Engineer: The surface our nanobody covers is a set of strands beside a helical stretch, with acidic residues around a hydrophobic patch. It belongs to a type II toxin-antitoxin system HicB family antitoxin from a candidate division KSB1 bacterium.

The target is: MNKTQAGFIVLTVIFKFEDDVWTAECKELGTATFGDTIQEAERDIQEAILLHLNTLEQVGERERFFREHDIEIYPTKPQMMHIDLPFDPGILVSQRIEPVNQLVCA

The starting binder is: QVQLVESGGGLVQAGGSLKVSCAASGRGFRYYDLAWFRQAPGKEREFVSGIWRDGSTEYADSVKGRFTISRDNTKNTVSLQMDSLKPEDTAVYYCAASKYSTFGFYLEKAYHYWGQGTQVTVSS

Analyst: Every structure and outcome here is predicted, not measured. Numbering runs sequentially along each chain, without an antibody scheme. The binder's CDR1 loop lies by target D19 and F34, while CDR3 runs along target A32 and T33 and onto the helical face around L51, H52 and T55.

Engineer: Does R30P make the binder stickier?

Analyst: No, it is predicted to be about equally sticky. Binder R30, in CDR1, forms a salt bridge with target D19, and proline makes no lasting contact, so that bridge seems dispensable. R30 stays.

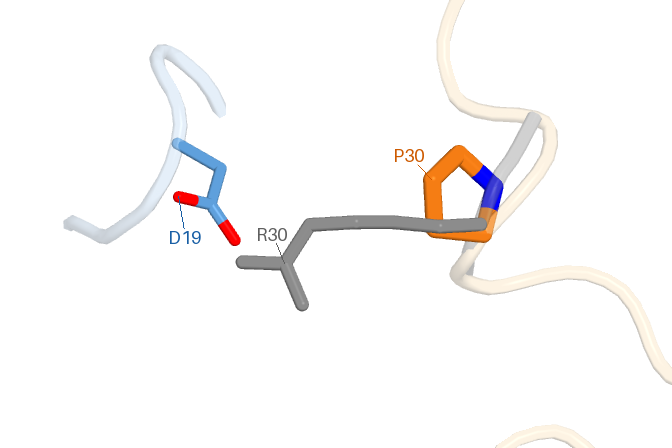
R30P beside target D19, with the old side chain gray, the new one orange and target residues blue. Only one of the repeated predictions is pictured each time, with dashes for its possible hydrogen bonds; the text counts only contacts that most of the models share.

Engineer: What would you expect from T102Q, in CDR3?

Analyst: Expect weaker binding, so T102 stays. Threonine hydrogen-bonds to the backbone of target A48 and H52 and rests against L51. Glutamine only grazes target T31 and H52, perhaps because it is too long to sit so close to the helix.

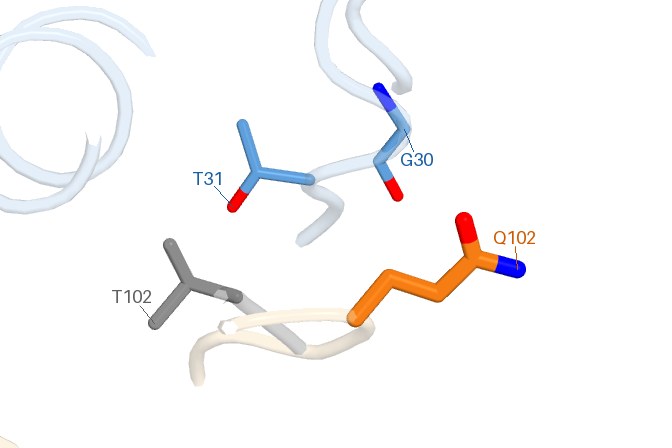
T102Q near target G30 and T31, with the old binder laid onto the new pose.

Engineer: Is the G104L mutant stronger or weaker than the best design so far?

Analyst: Weaker, by prediction, and it is dropped. Leucine presses on target T55, which glycine only brushes, and binder F103 reaches target F65. But binder K99 and T102 each lose a hydrogen bond to the target backbone, and T102 leaves target L51. The added bulk probably displaces the loop.

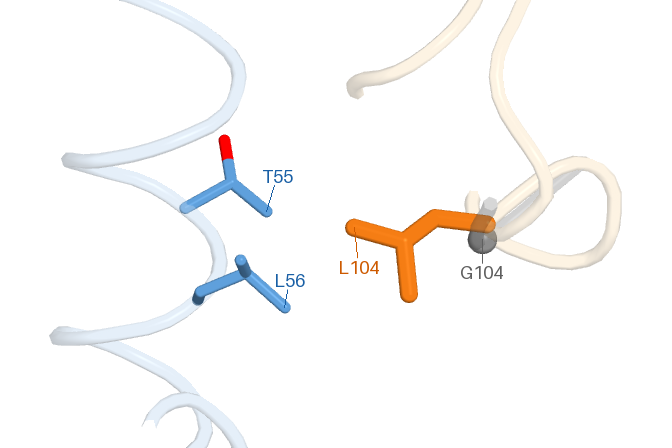
G104L near target T55 and L56, with the old binder laid onto the new pose.

Engineer: If the F103Y mutant were built, would it beat the best design so far?

Analyst: Probably not; they are predicted to be even, so F103 stays. Both rings lie against target H52, T55 and L56, though tyrosine loses V59. This patch appears to tolerate a hydroxyl without rewarding it.

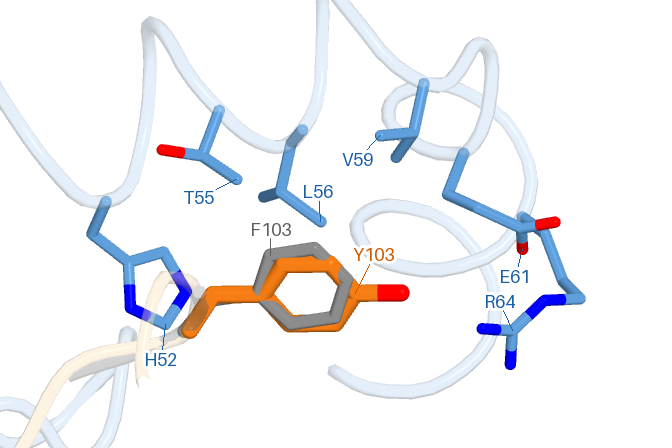
F103Y among target H52, T55, L56 and V59.

Engineer: Up, down or flat: how does Y32M affect binding?

Analyst: Down, in the prediction, so Y32 stays. Both side chains at this CDR1 position touch target F34, so the contacts don't explain the loss. A ring may simply fit against another ring better than a flexible chain does.

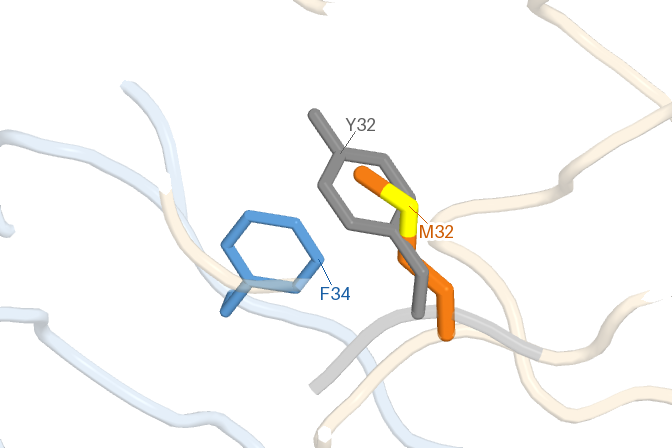
Y32M beside target F34.

Engineer: Does R30K make the binder stickier?

Analyst: No, modelled stickiness is about the same, and arginine remains. Lysine keeps the salt bridge to target D19 and also leans against it. Since proline does about as well, this position seems undemanding.

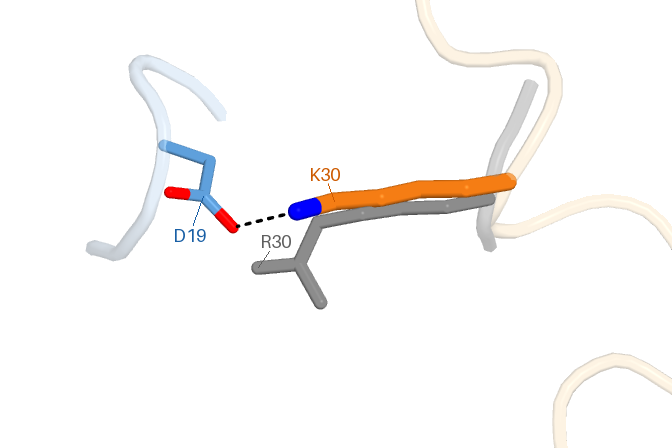
R30K beside target D19.

Engineer: What would you expect from Y31R, next door?

Analyst: Expect stronger binding, probably, and the mutation is carried forward. Tyrosine hydrogen-bonds to target D19 and touches V21, T23 and F34. Arginine makes a salt bridge with D19 while still lying against V21 and F34, which plausibly suits an acidic edge beside hydrophobic residues. Elsewhere, binder Y106 gains contact with target T55, while binder K99 loses its hydrogen bond to target F34 and binder S101 its packing against target A32.

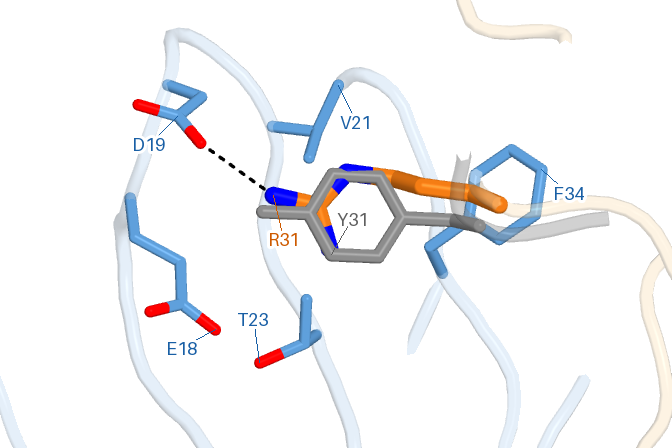
Y31R among target E18, D19, V21, T23 and F34.

Engineer: Is a mutant with Y32H, R53Y and G104S stronger or weaker than that new best?

Analyst: Far weaker, by prediction, and none is kept. Beforehand, binder Y32 rests on target F34, binder R53 in CDR2 grazes the same ring, and binder G104 skims target T55. The mutant cannot be placed reliably on the target, so there are no new contacts to interpret, and no single mutation can be blamed.

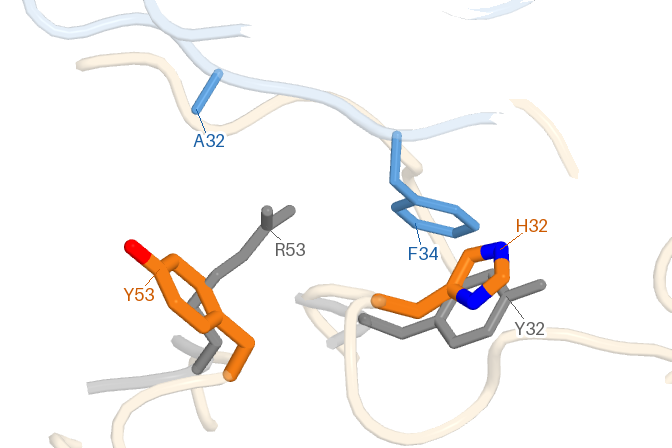
Y32H and R53Y near target A32 and F34.

Engineer: If K99N, F103Y and K109I were built together, would they beat the best design so far?

Analyst: Probably not; the mutant is predicted to fall short and is set aside. Asparagine trades lysine's salt bridges with target E40 and D44 for hydrogen bonds to D44 and the F34 backbone. Isoleucine hardly reaches target L51, where binder K109 rests. Tyrosine keeps target H52, T55 and L56, exchanging V59 and E61 for F65. F103Y alone is neutral in the starting binder, so suspicion falls on the lost lysines, though neither is isolated.

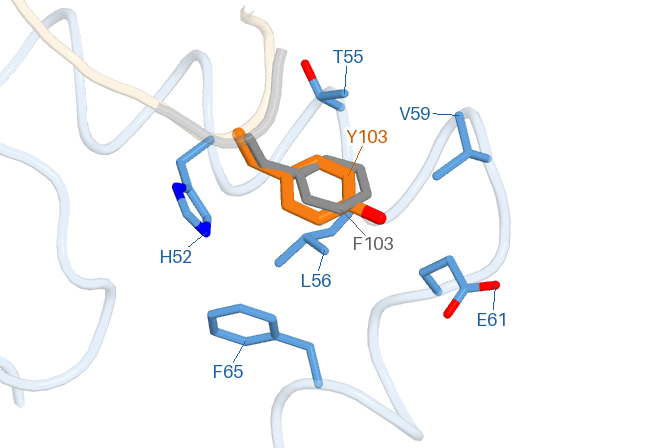
F103Y among target H52, T55, L56, V59, E61 and F65.

Engineer: Up, down or flat for Y32H, Y100H and S101G together?

Analyst: Sharply down, as computed, so all are discarded. Binder H32 still meets target F34, and binder G101 keeps the backbone pairing with target A32, adding a bond to T31. Binder H100 holds most of tyrosine's contacts around target T33, D44 and A48, but stops packing against E47. Binder T102 loses its bonds to the helix backbone, although new hydrogen bonds appear. A smaller ring and a floppier loop may both contribute.

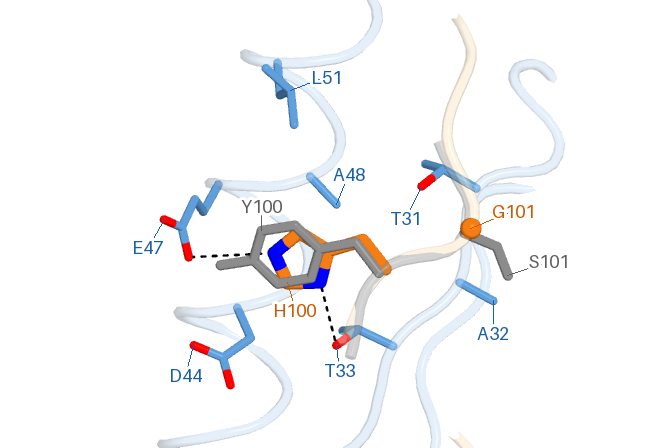
Y100H and S101G near target T31, A32, T33, D44, E47 and A48.

Engineer: Does Y100R alone make the binder stickier?

Analyst: No, it is predicted to be far less sticky and is rejected. Arginine keeps tyrosine's contacts with target T33, D44 and A48 and forms salt bridges with D44 and E47, so the contacts look favorable. My inference is that this groove between strand and helix needs a ring, and that pairing charges doesn't repay the cost of stripping water from them.

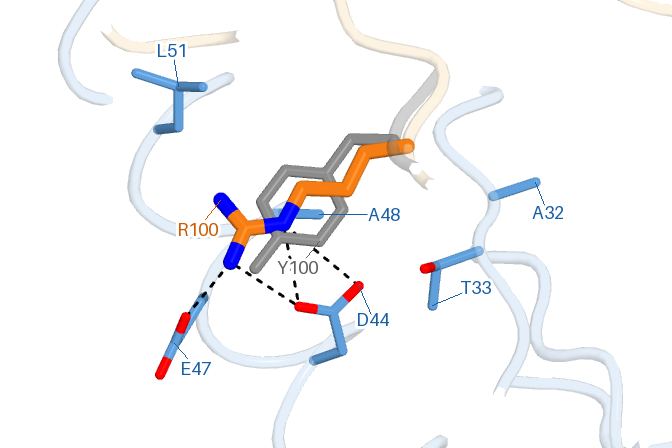
Y100R among target T33, D44, E47 and A48.

Engineer: What would you expect from Y100F?

Analyst: Expect stronger binding, and F100 joins R31 in the best design so far. Phenylalanine gives up the hydrogen bond to target E47 but still nestles against T33, D44, E47 and A48. The ring seems to do the work, and the hydroxyl may cost more to bury than its bond returns.

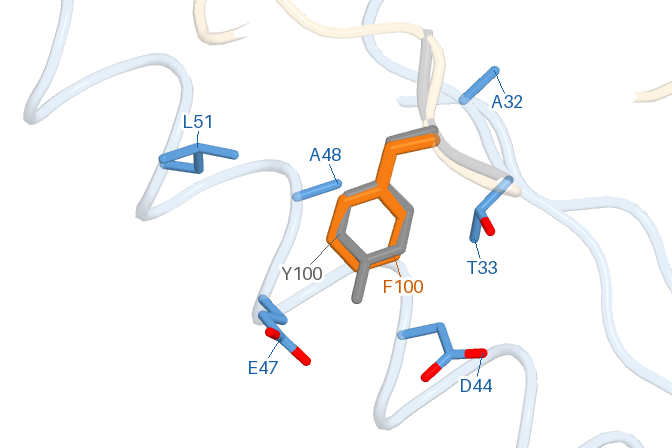
Y100F among target T33, D44, E47 and A48.

Engineer: Is the G28N mutant a stronger or weaker binder than that?

Analyst: Neither; it is predicted to be on par and isn't adopted. Glycine in this CDR1 position makes no steady contact, while asparagine reaches target F34. The extra touch apparently adds little.

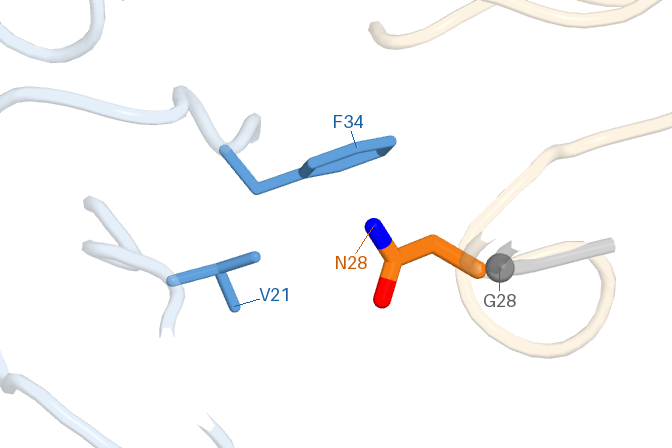
G28N near target V21 and F34.

Engineer: If built, would the F103Q mutant beat the best design so far?

Analyst: Probably not; it falls far short in the prediction, so F103 stays. The ring covers target H52, T55, L56 and V59, whereas glutamine holds nothing steadily. Binder T102 and K109 also lose contacts with the helix, and gains elsewhere, including a salt bridge from binder R31 to target E18, don't compensate. With tyrosine tolerated, this suggests that an aromatic ring anchors the loop here.

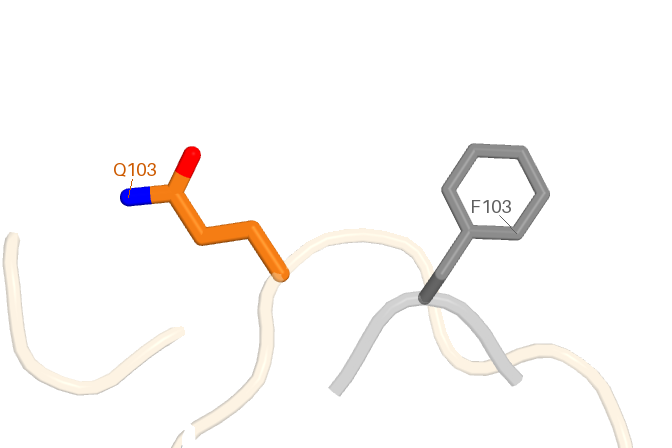
F103Q with the old binder laid onto the new pose and no target residue close enough to draw.

Engineer: Up, down or flat for L107W?

Analyst: Flat, as modelled, and leucine remains. This CDR3 leucine skims target L51 and T55, while tryptophan lies against T55 and hydrogen-bonds to it. Binder T102 loses its bond to the backbone of target H52, so gain and loss may cancel.

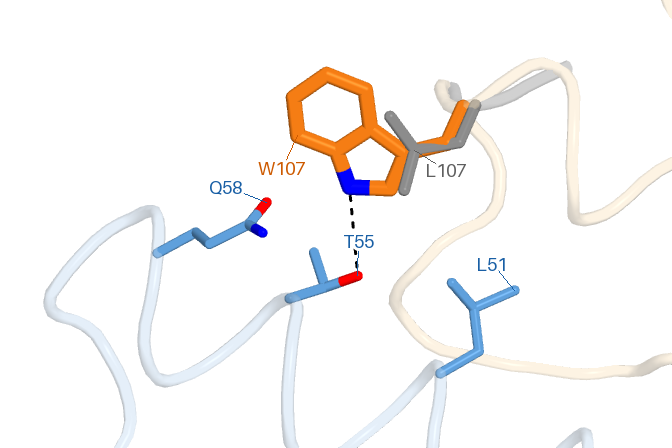
L107W near target L51, T55 and Q58.

Engineer: Does K99R make the binder stickier?

Analyst: No, it is predicted to be about as sticky, so the best design so far is unchanged. Arginine keeps the backbone hydrogen bond to target T33, the contact with F34 and the salt bridge with D44, losing the one with E40. Either positive side chain seems to serve.

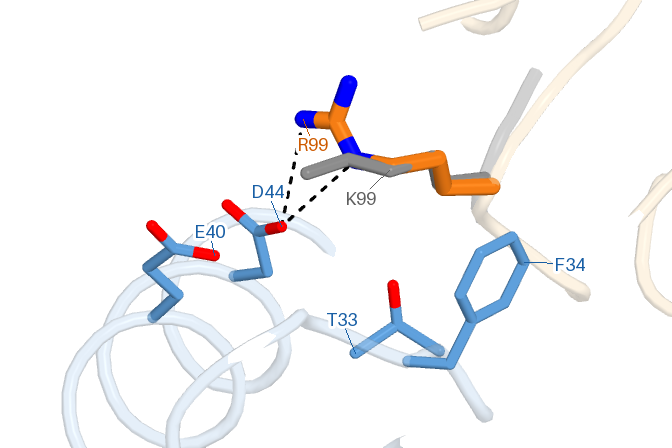
K99R among target T33, F34, E40 and D44.

Engineer: What would you expect from G28N, K99R and G104A together?

Analyst: Expect stronger binding, probably, and all three are carried forward. Asparagine only brushes target V21, F34 and D36, and arginine again bridges to target D44 without E40. Alanine settles against target L51 and T55, which glycine scarcely meets. Binder F100 now reaches target L51 and binder S101 bonds to target T31, while binder T102 and F103 lose their hydrogen bonds to the helix. G28N and K99R are each neutral alone, so a methyl group filling a gap too small for leucine is a tempting explanation. But G104A is never tried alone, and the credit belongs to the combination.

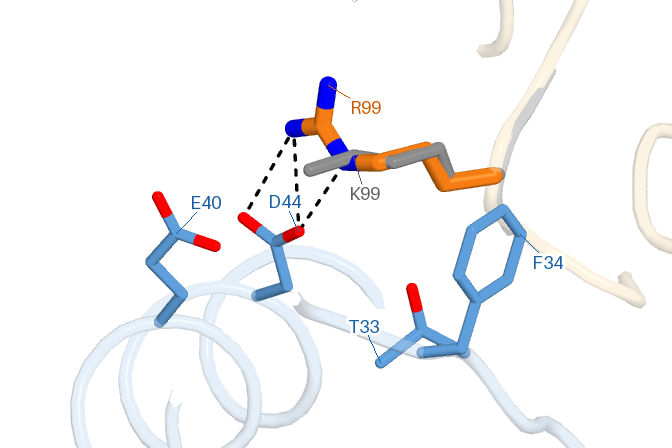
K99R in the combined mutant, among target T33, F34, E40 and D44.

Engineer: Is the L107D mutant stronger or weaker than the best design so far?

Analyst: Weaker, by prediction, so L107 stays. Leucine now rests on target T55, whereas aspartate only grazes L51 and T55. Binder Y106 picks up target T55, but binder K109 loses target L51. A short, negative side chain is probably ill suited to this largely nonpolar face.

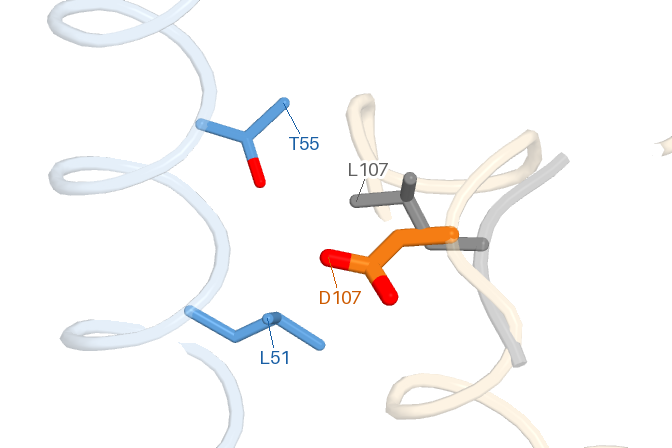
L107D near target L51 and T55.

Engineer: Which design comes out best overall?

Analyst: The one carrying G28N, Y31R, K99R, Y100F and G104A, which is predicted to bind far better than the start, with a confidently modelled interface.

Its sequence is: QVQLVESGGGLVQAGGSLKVSCAASGRNFRRYDLAWFRQAPGKEREFVSGIWRDGSTEYADSVKGRFTISRDNTKNTVSLQMDSLKPEDTAVYYCAASRFSTFAFYLEKAYHYWGQGTQVTVSS

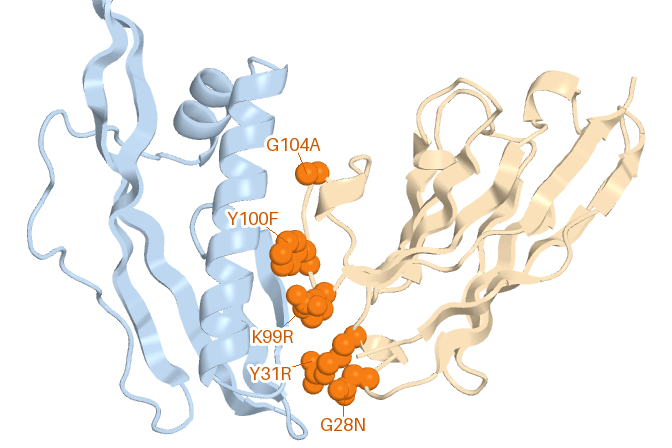
The final complex, with the target pale blue, the binder pale orange and side chains that differ from the start as orange spheres.

Engineer: So what does this target want from a binder?

Analyst: The predictions favor two aromatic anchors in CDR3: phenylalanine at 100, between target T33 and the helix, and phenylalanine or tyrosine at 103, against target H52, T55 and L56. Between them, binder S101 pairs its backbone with target A32. They favor positive side chains at binder 31 and 99, which reach target D19 and D44 respectively while flanking target F34, where binder Y32 also rests. Along the helix, the favored binder has threonine at 102, alanine at 104 and a hydrophobic residue at 107. Binder position 30 is forgiving.

The predictions argue against longer side chains such as glutamine at 102 or leucine at 104, against methionine at 32 and against aspartate at 107. Above all, they disfavor trading either anchor's ring for a charged or polar chain, even where new salt bridges are on offer.